# Mutating a minibinder against Staphostatin B

The target is Staphostatin B from Staphylococcus aureus.

Target sequence: MYQLQFINLVYDTTKLTHLEQTNINLFIGNWSNHQLQKSICIRHGDDTSHNQYHILFIDTAHQRIKFSSIDNEEIIYILDYDDTQHILMQTSSKQGIGTSRPIVYERLV

Starting binder: SEEALRRLRNIFEATIVTVEQGLELPELEGSRKYRRDVRRRLRRFERIYRRFERALRRGEDEDEVFRRLQREFYRLFREFQREEDEEYRRVRAQ

Predicted structure:
């Protein structure tokens, strides 16, 4: 049985550039790692969404976003866009204690 | 204070999530030794967490407690990260 994580990305500002919005959109979709039997569903959210994650940083030069869960802001998630079929996810801490190795997720159709 | 205790728990949970992700790496998932080592590491973080939890409940200086916590967690995480890198290299060399 696959573990499914919903990630509803909440934007903190109305001042995102077109490029920044495009960068976020790279990650929208359903993704899975078959070997680990994990899936993530990344969607646009707002302040009424369940499973809210606040975007902390958008790196358009490297096609990367960083965000945290509303439930525990000390957990930092990092997504990197590899290509249309693959993204990489790492976990880190707000205090800078350490960063995990990346997990590759494949896009589900 | 209750706020300090909540912050401590959140930092501990963030550390645990990060360390547990080693068990989810496909290259290392099949290693029983690695999984045991990760669980041992988690218990070491928990012992540190409990020690500082008691310090906060006794009313010790919160700024000092968090500075010491950060140093101890950082040192332990770096130790485990080096061990993880060694195991990763060993698995790939096979």
């Amino acid at each position: 049985m696959y573990q499914l994580q919903f990630i509803n990305l909440v934007y903190d500002t109305t001042k995102l550039t077109h490029l920044e919005q495009t960068n976020i959109n790279l990650f929208i979709g359903n993704w899975s790692n078959h070997q680990l039997q994990k899936s993530i569903c990344i969607r646009h959210g707002d302040d009424t969404s369940h499973n809210q994650y606040h975007i902390l940083f958008i790196d358009t030069a490297h096609q990367r976003i960083k965000f945290s869960s509303i439930d525990n802001e000390e957990i930092i998630y990092i997504l990197d866009y590899d290509d249309t079929q693959h993204i990489l996810m790492q976990t880190s801490s707000k205090q800078g204690i350490g960063t995990s190795r990346p997990i590759v997720y494949e896009r589900l159709v | 204070s209750e706020e300090a205790l909540r912050r401590l728990r959140n930092i501990f949970e963030a550390t645990i999530v990060t360390v547990e992700q080693g068990l989810e790496l496909p290259e290392l998932e099949g290693s029983r030794k690695y999984r045991r080592d990760v669980r041992r590491r988690l218990r070491r973080f928990e012992r540190i967490y409990r020690r500082f939890e008691r310090a906060l409940r006794r009313g010790e200086d919160e700024d000092e407690v968090f500075r010491r916590l950060q140093r101890e967690f950082y040192r332990l995480f770096r130790e485990f990260q080096r061990e993880e890198d060694e195991e990763y290299r060993r698995v790939r060399a096979q």

Every structure and binding outcome below comes from computational prediction, with nothing measured in the lab.

## R7Y/E24Y

Both mutations sit on binder helix 1. R7 only grazes target Q95, while E24 rests against target L36 and forms a salt bridge with K38. On this prediction, R7Y/E24Y would make binding far weaker than in the starting design, which remains the current lead.

The mutant has no reliable placement on the target. Tyrosine cannot replace the salt bridge and may be too bulky here, but either mutation could be responsible.

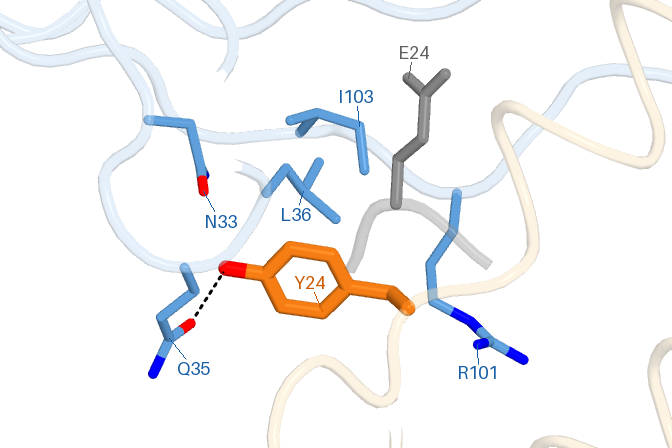
E24Y near target N33, Q35, L36, R101 and I103, with the old binder overlaid on the new pose (old side chain gray, new one orange, target residues blue). Here and below, any dashes link polar atoms that lie close in one sampled model; the text goes by what most predictions agree on, which may be fewer bonds.

## Q21N/E84Q

Binder Q21, on helix 1, hydrogen-bonds to target T91 and S100 and lies against I103. Binder E84, on helix 3, brushes target R101. Predicted binding with Q21N/E84Q holds, and the current lead is kept.

N21 hydrogen-bonds to target K38 and T91 and still touches I103, while Q84 hydrogen-bonds to target R101. The shorter amide at 21 seems to get by through swapping one polar partner for another.

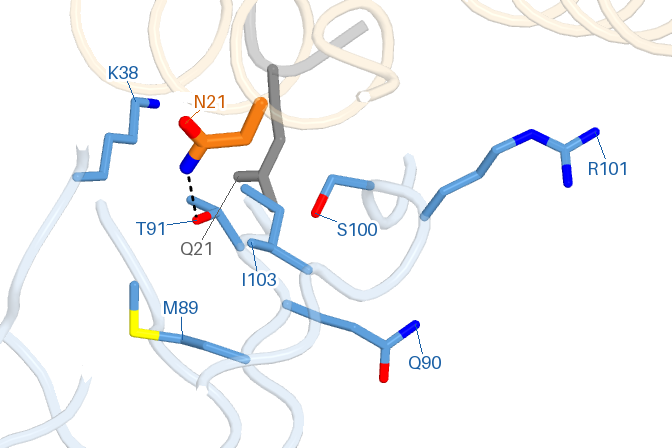
Q21N among target K38, T91, S100, R101 and I103.

## V17K/F73M

The binder is changed at V17 on helix 1, which sits against target I75 and T91, and at F73 on helix 3, which meets target I97. What follows for predicted binding is severe impairment, so neither mutation is kept.

No trustworthy complex emerges. Putting a long, charged lysine against an isoleucine is probably costly, although replacing a rigid ring with flexible methionine may also contribute.

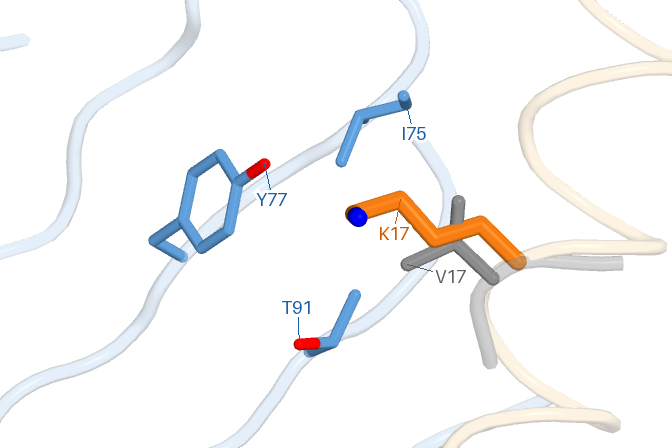
V17K beside target I75, Y77 and T91.

## D85E

Binder D85, on helix 3, forms a salt bridge with target R101. The binder with D85E is predicted to be a much weaker hit than the current lead, and D85 stays.

The mutant's pose is too uncertain to read contacts from. Glutamate keeps the charge and adds just one methylene, which suggests that this position depends on reach and geometry as well as charge.

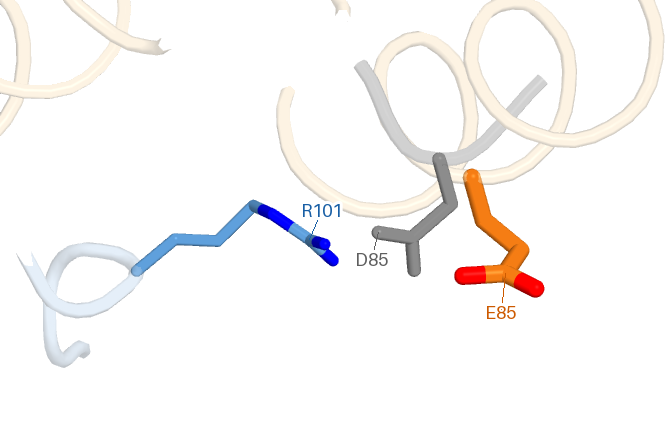
D85E and target R101.

## Y74N/F77Q

Here Y74N/F77Q is examined. Both helix 3 rings lie against target I97, and F77 also covers target G98. Modelled binding is diminished by the pair, which is dropped.

The binder no longer settles into a dependable pose. Smaller polar amides probably cover the hydrophobic target I97 less well, though the two effects cannot be separated.

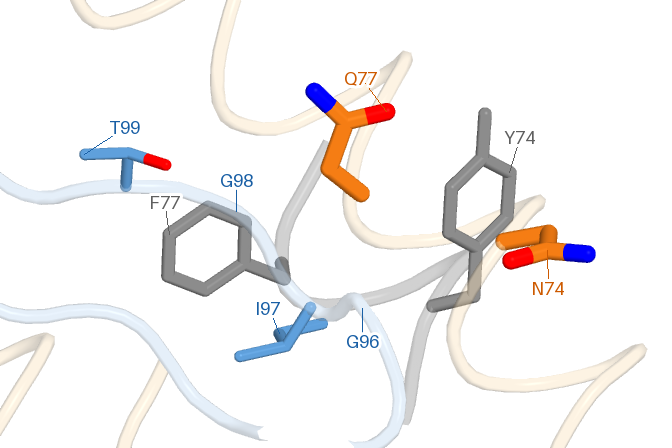
Y74N/F77Q by target G96, I97, G98 and T99.

## A14I/L25E

Binder A14, on helix 1, fits against target E74 and I75. L25, in the binder loop that follows, leans on target R101. The model estimates that A14I/L25E sharply diminishes binding, so the current lead stands.

The docking is uncertain. A branched isoleucine may not fit where alanine does, and glutamate, despite the nearby positive charge, may be a poor substitute for leucine's nonpolar contact.

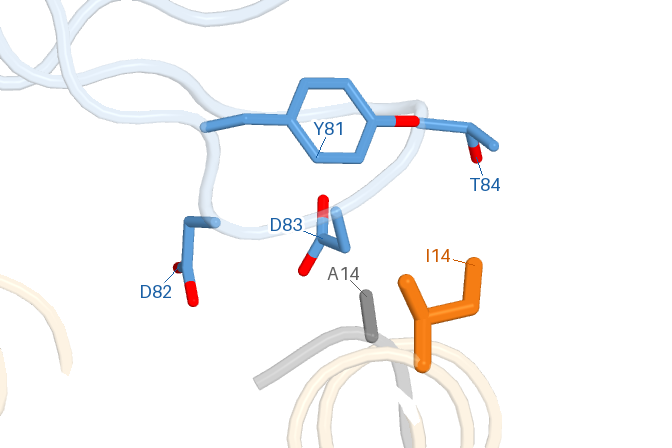
A14I with target Y81, D82, D83 and T84, the old binder overlaid on the new pose.

## I11E/Q21L

On binder helix 1, I11 touches target E74 and Q95, and Q21 hydrogen-bonds to target T91 and S100. On this prediction, I11E/Q21L would make binding far weaker, and it is set aside.

With no credible pose, the reasons are guesses. E11 would bring a negative charge next to target E74, and leucine would leave the hydroxyls of target T91 and S100 facing a nonpolar side chain.

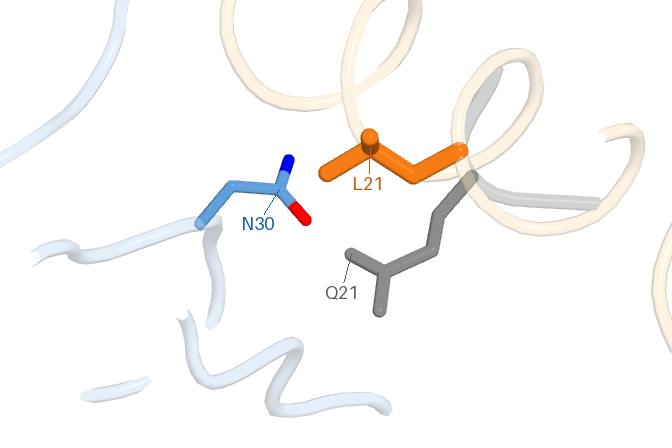
Q21L with target N30, the old binder overlaid on the new pose.

## Q81S

Binder Q81, on helix 3, makes only glancing contact with target T99. Predicted binding with Q81S worsens greatly, so the mutation is not kept.

The mutant cannot be placed with confidence, and so faint an original contact does not explain the loss. Serine's short reach or weaker preference for helices may be involved.

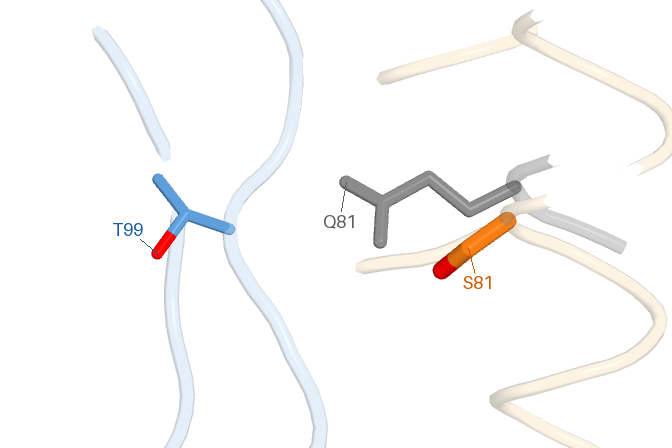
Q81S next to target T99.

## E29Q/Y74K

The binder is changed at loop residue E29, which skims target Q35 and L36, and at Y74, which rests on target I97. What follows for predicted binding is a large enhancement, and this mutant becomes the current lead.

Q29 remains peripheral, and K74 still lies on target I97, presumably through its hydrocarbon stem. Elsewhere, the binder's P26 backbone gains a hydrogen bond to target Q35, T18 reaches target T91 as V17 leaves it, and F77 reaches target T99. The gain may come from better seating overall, but neither mutation can be credited alone.

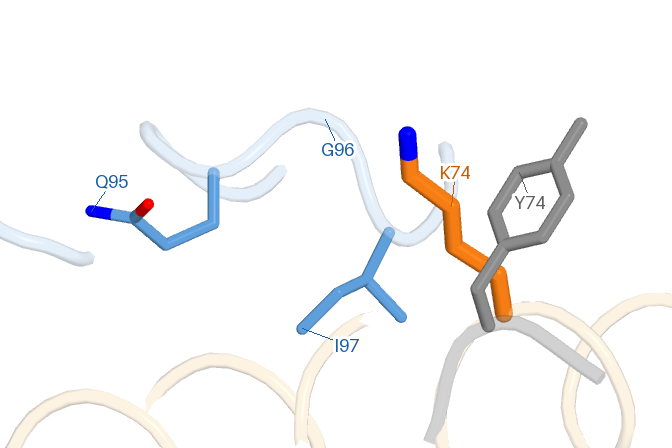
Y74K by target Q95, G96 and I97.

## V17S

In the current lead, binder V17 sits against target I75. The binder with V17S is predicted to be a comparable hit, and valine is retained.

S17 only brushes target I75 and T91, and binder E84 loses its packing against target R101. Valine's contact looks dispensable, so any harm from the earlier V17K more likely came from added charge or length.

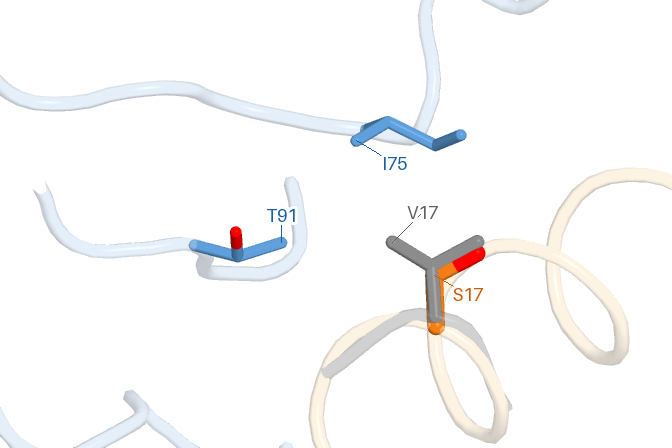
V17S beside target I75 and T91.

## N10R/E24L

Here N10R/E24L is examined. Binder N10, on helix 1, touches target N72 and E74, with a hydrogen bond from its backbone to N72. Binder E24 contacts target L36 and pairs with K38. Modelled binding is slightly diminished, leaving the current lead in place.

R10 keeps the backbone bond. The salt bridge disappears, and the backbone of binder residues 22 to 24 now bonds to target R101, while binder Q21 and L25 lose packing. Those new bonds may partly offset the losses.

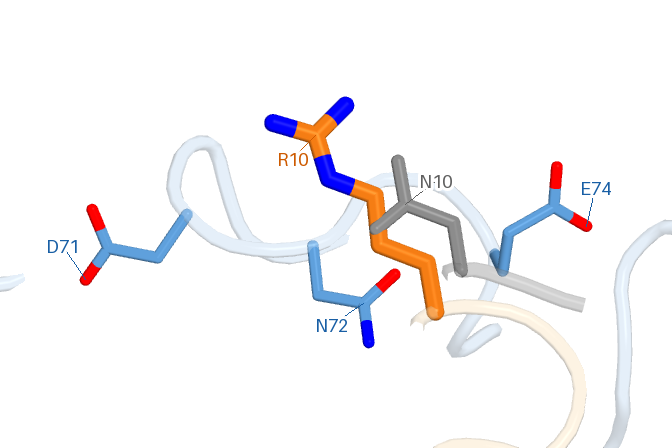
N10R near target D71, N72 and E74.

## Q70I/Q81K

In the current lead, helix 3 residues Q70 and Q81 hydrogen-bond to the target backbone at Q95 and T99, respectively. The model estimates that Q70I/Q81K boosts binding, and both mutations are carried forward.

I70 now lies against target Q95, while K81 sits close to the like-charged target R101. Nonpolar packing at 70 may outweigh that repulsion, though neither mutation is tested alone. Unlike serine, lysine preserves a long, helix-friendly side chain at 81.

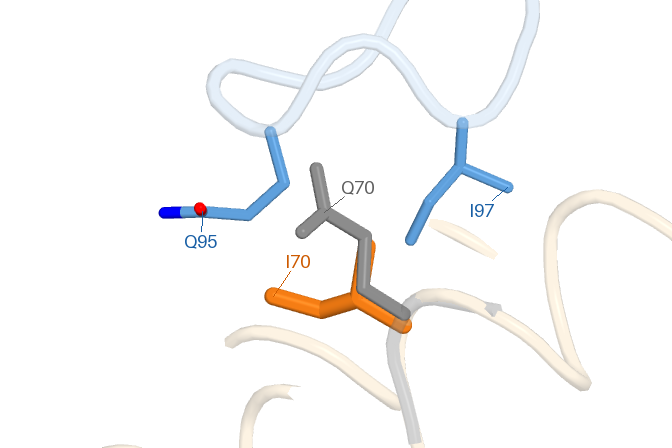
Q70I with target Q95 and I97.

## E13L/Y88E

Binder E13, on helix 1, hardly reaches target N72, and Y88, on helix 3, lies against target R101. On this prediction, E13L/Y88E would leave binding about the same, so it is not adopted.

L13 stays marginal, while E88 keeps the packing and adds a salt bridge to target R101. Meanwhile, binder E84 loses its own bridge to that arginine and binder R92 brings positive charge near it. The acids may simply be trading one partner.

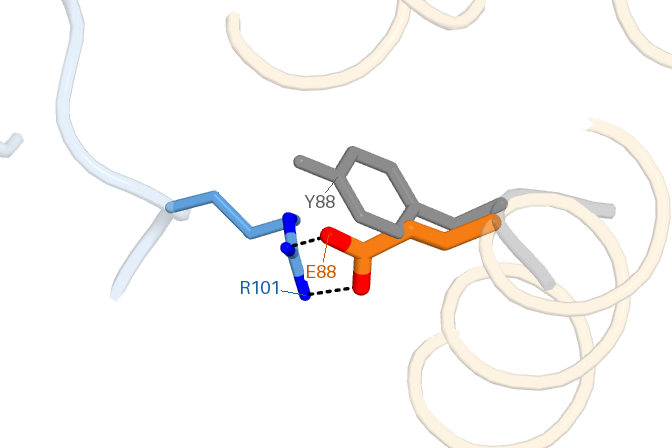
Y88E and target R101.

## N10R

This mutant changes only binder N10, which touches target N72 and E74. Predicted binding with N10R holds, and the current lead is unchanged.

R10 keeps both contacts and the hydrogen bond to target N72, as expected for a bond made by the binder's backbone. This points to E24L as the source of the earlier slight loss, although the lead has changed since then.

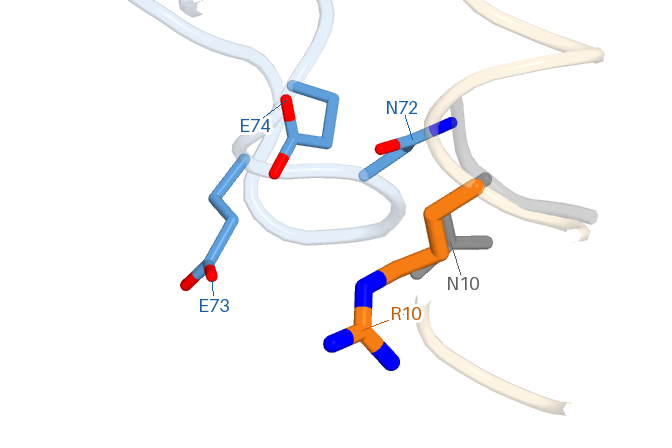
N10R beside target N72, E73 and E74.

## K74R/F77Y

The binder is changed at K74, which touches target I97, and F77, which spans target I97, G98 and T99. What follows for predicted binding is no net effect, and neither mutation is taken up.

Both new residues still cover target I97. R74 adds a hydrogen bond to the target backbone at Q95, and Y77 adds one at T99. Such bonds may only repay the cost of displacing water.

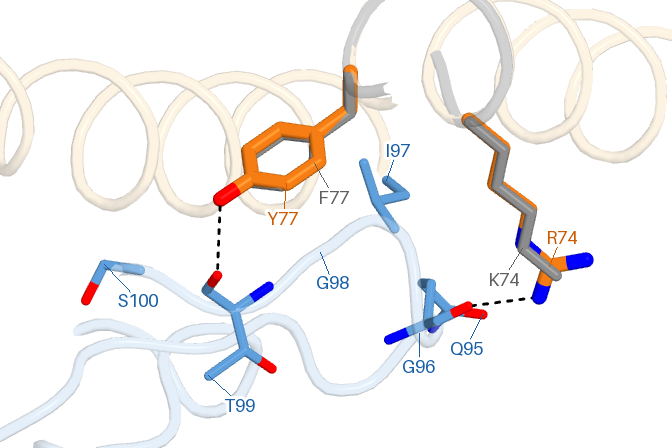
K74R/F77Y along target residues Q95 to S100.

## N10K/T18I

On binder helix 1, N10 contacts target N72 and E74, and T18 meets target T91, T99 and S100. The binder with N10K/T18I is a comparable predicted hit to the current lead, which stays.

K10 retains the backbone bond and forms a salt bridge with target E73. I18 extends its contacts to target S92, S93 and G98. An exposed ion pair and a nonpolar group against mostly polar residues may each be worth little.

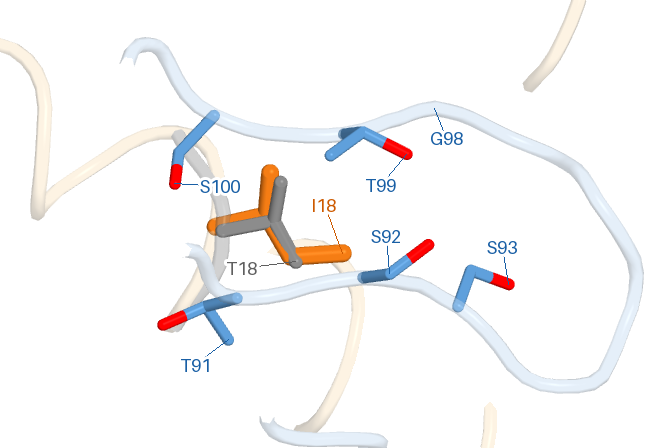
T18I among target T91, S92, S93, G98, T99 and S100.

## I11Q/T15I

Here I11Q/T15I is examined, again on helix 1. Binder I11 rests against target E74 and Q95, while T15 just grazes target I97. Modelled binding is diminished, and the pair is discarded.

Q11 hydrogen-bonds to target E74 but loses Q95, and I15 now presses on target I97. Both mutants with a polar residue at 11 fare worse, hinting at a need for nonpolar packing, but each carries a second mutation.

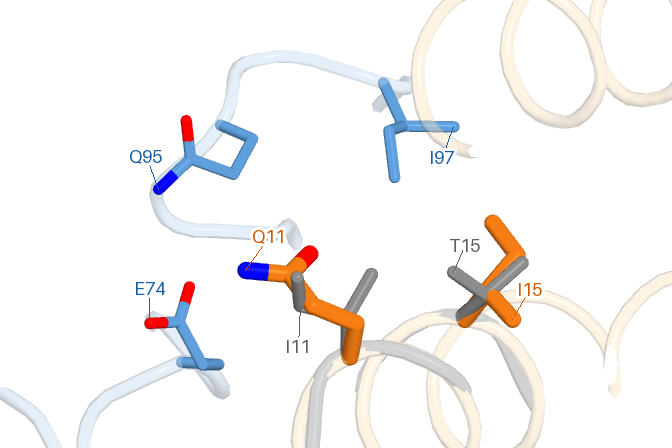
I11Q/T15I with target E74, Q95 and I97.

## D37I

Binder D37 lies on helix 2 and has no lasting contact with the target. The model estimates that D37I slightly boosts binding, making this mutant the current lead.

I37 also stays off the interface. Binder K81 gains a hydrogen bond to the backbone of target T99, and binder Q21 loses its bond to target T91. These contacts do not clearly explain the gain, which may act through the binder's own fold.

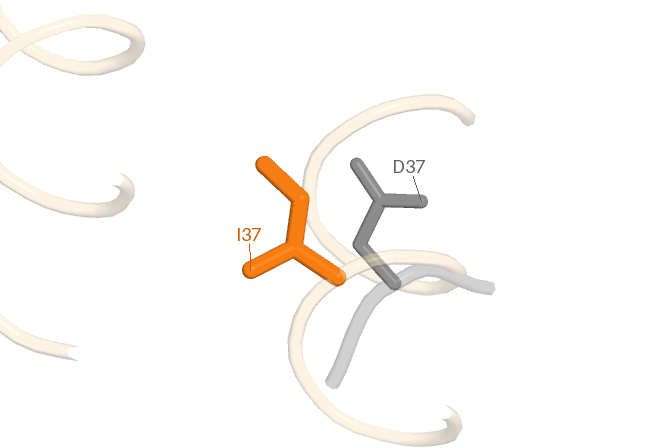
D37I, with no target residue near enough to show.

## K74R/R78Q

On helix 3, binder K74 lies on target I97, and R78 has no consistent target partner. On this prediction, K74R/R78Q would make binding no different, so the current lead is kept.

R74 again covers target I97 and bonds to the backbone of Q95, while Q78 remains uninvolved. Lysine and arginine appear interchangeable at 74, probably because both offer a long stem.

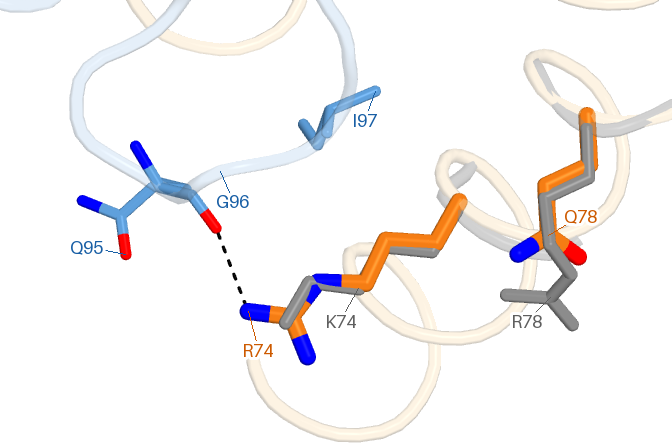
K74R/R78Q near target Q95, G96 and I97.

## What the predictions favor

The best-ranked design carries E29Q/D37I/Q70I/Y74K/Q81K. Its interface is modelled with confidence, and it is predicted to bind far better than the start.

Final binder: SEEALRRLRNIFEATIVTVEQGLELPELQGSRKYRRIVRRRLRRFERIYRRFERALRRGEDEDEVFRRLIREFKRLFREFKREEDEEYRRVRAQ

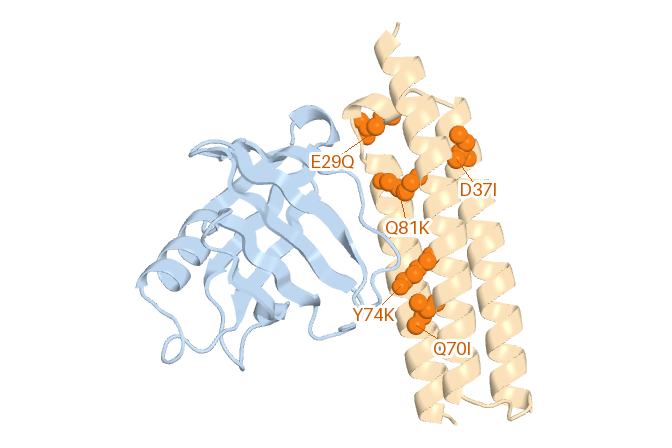
The final complex, with the target pale blue, the binder pale orange and side chains that differ from the start as orange spheres.

On binder helix 1, the predictions favor nonpolar I11 and small A14 against the target patch of E74, I75 and Q95, a compact uncharged residue at 17, and an amide at 21. An acid at 24, facing target K38, seems modestly helpful. Binder position 10 accepts asparagine, arginine or lysine, and 18 accepts threonine or isoleucine.

On helix 3, they favor covering the target loop from Q95 to T99 with I70, aromatic rings at 73 and 77, and lysine or arginine at 74. Binder L25, E84, D85 and Y88 surround target R101, with aspartate preferred at 85 and more latitude at 84 and 88.

The clearest things to avoid are glutamate at 85 and serine at 81, each predicted to be very damaging alone. Paired mutations give less certain warnings against polar residues at 11, bulk at 14, lysine at 17, leucine at 21 and amides at 74 and 77. Extra hydrogen bonds or salt bridges often leave predicted binding unchanged, so preserving the fit matters more here than adding contacts.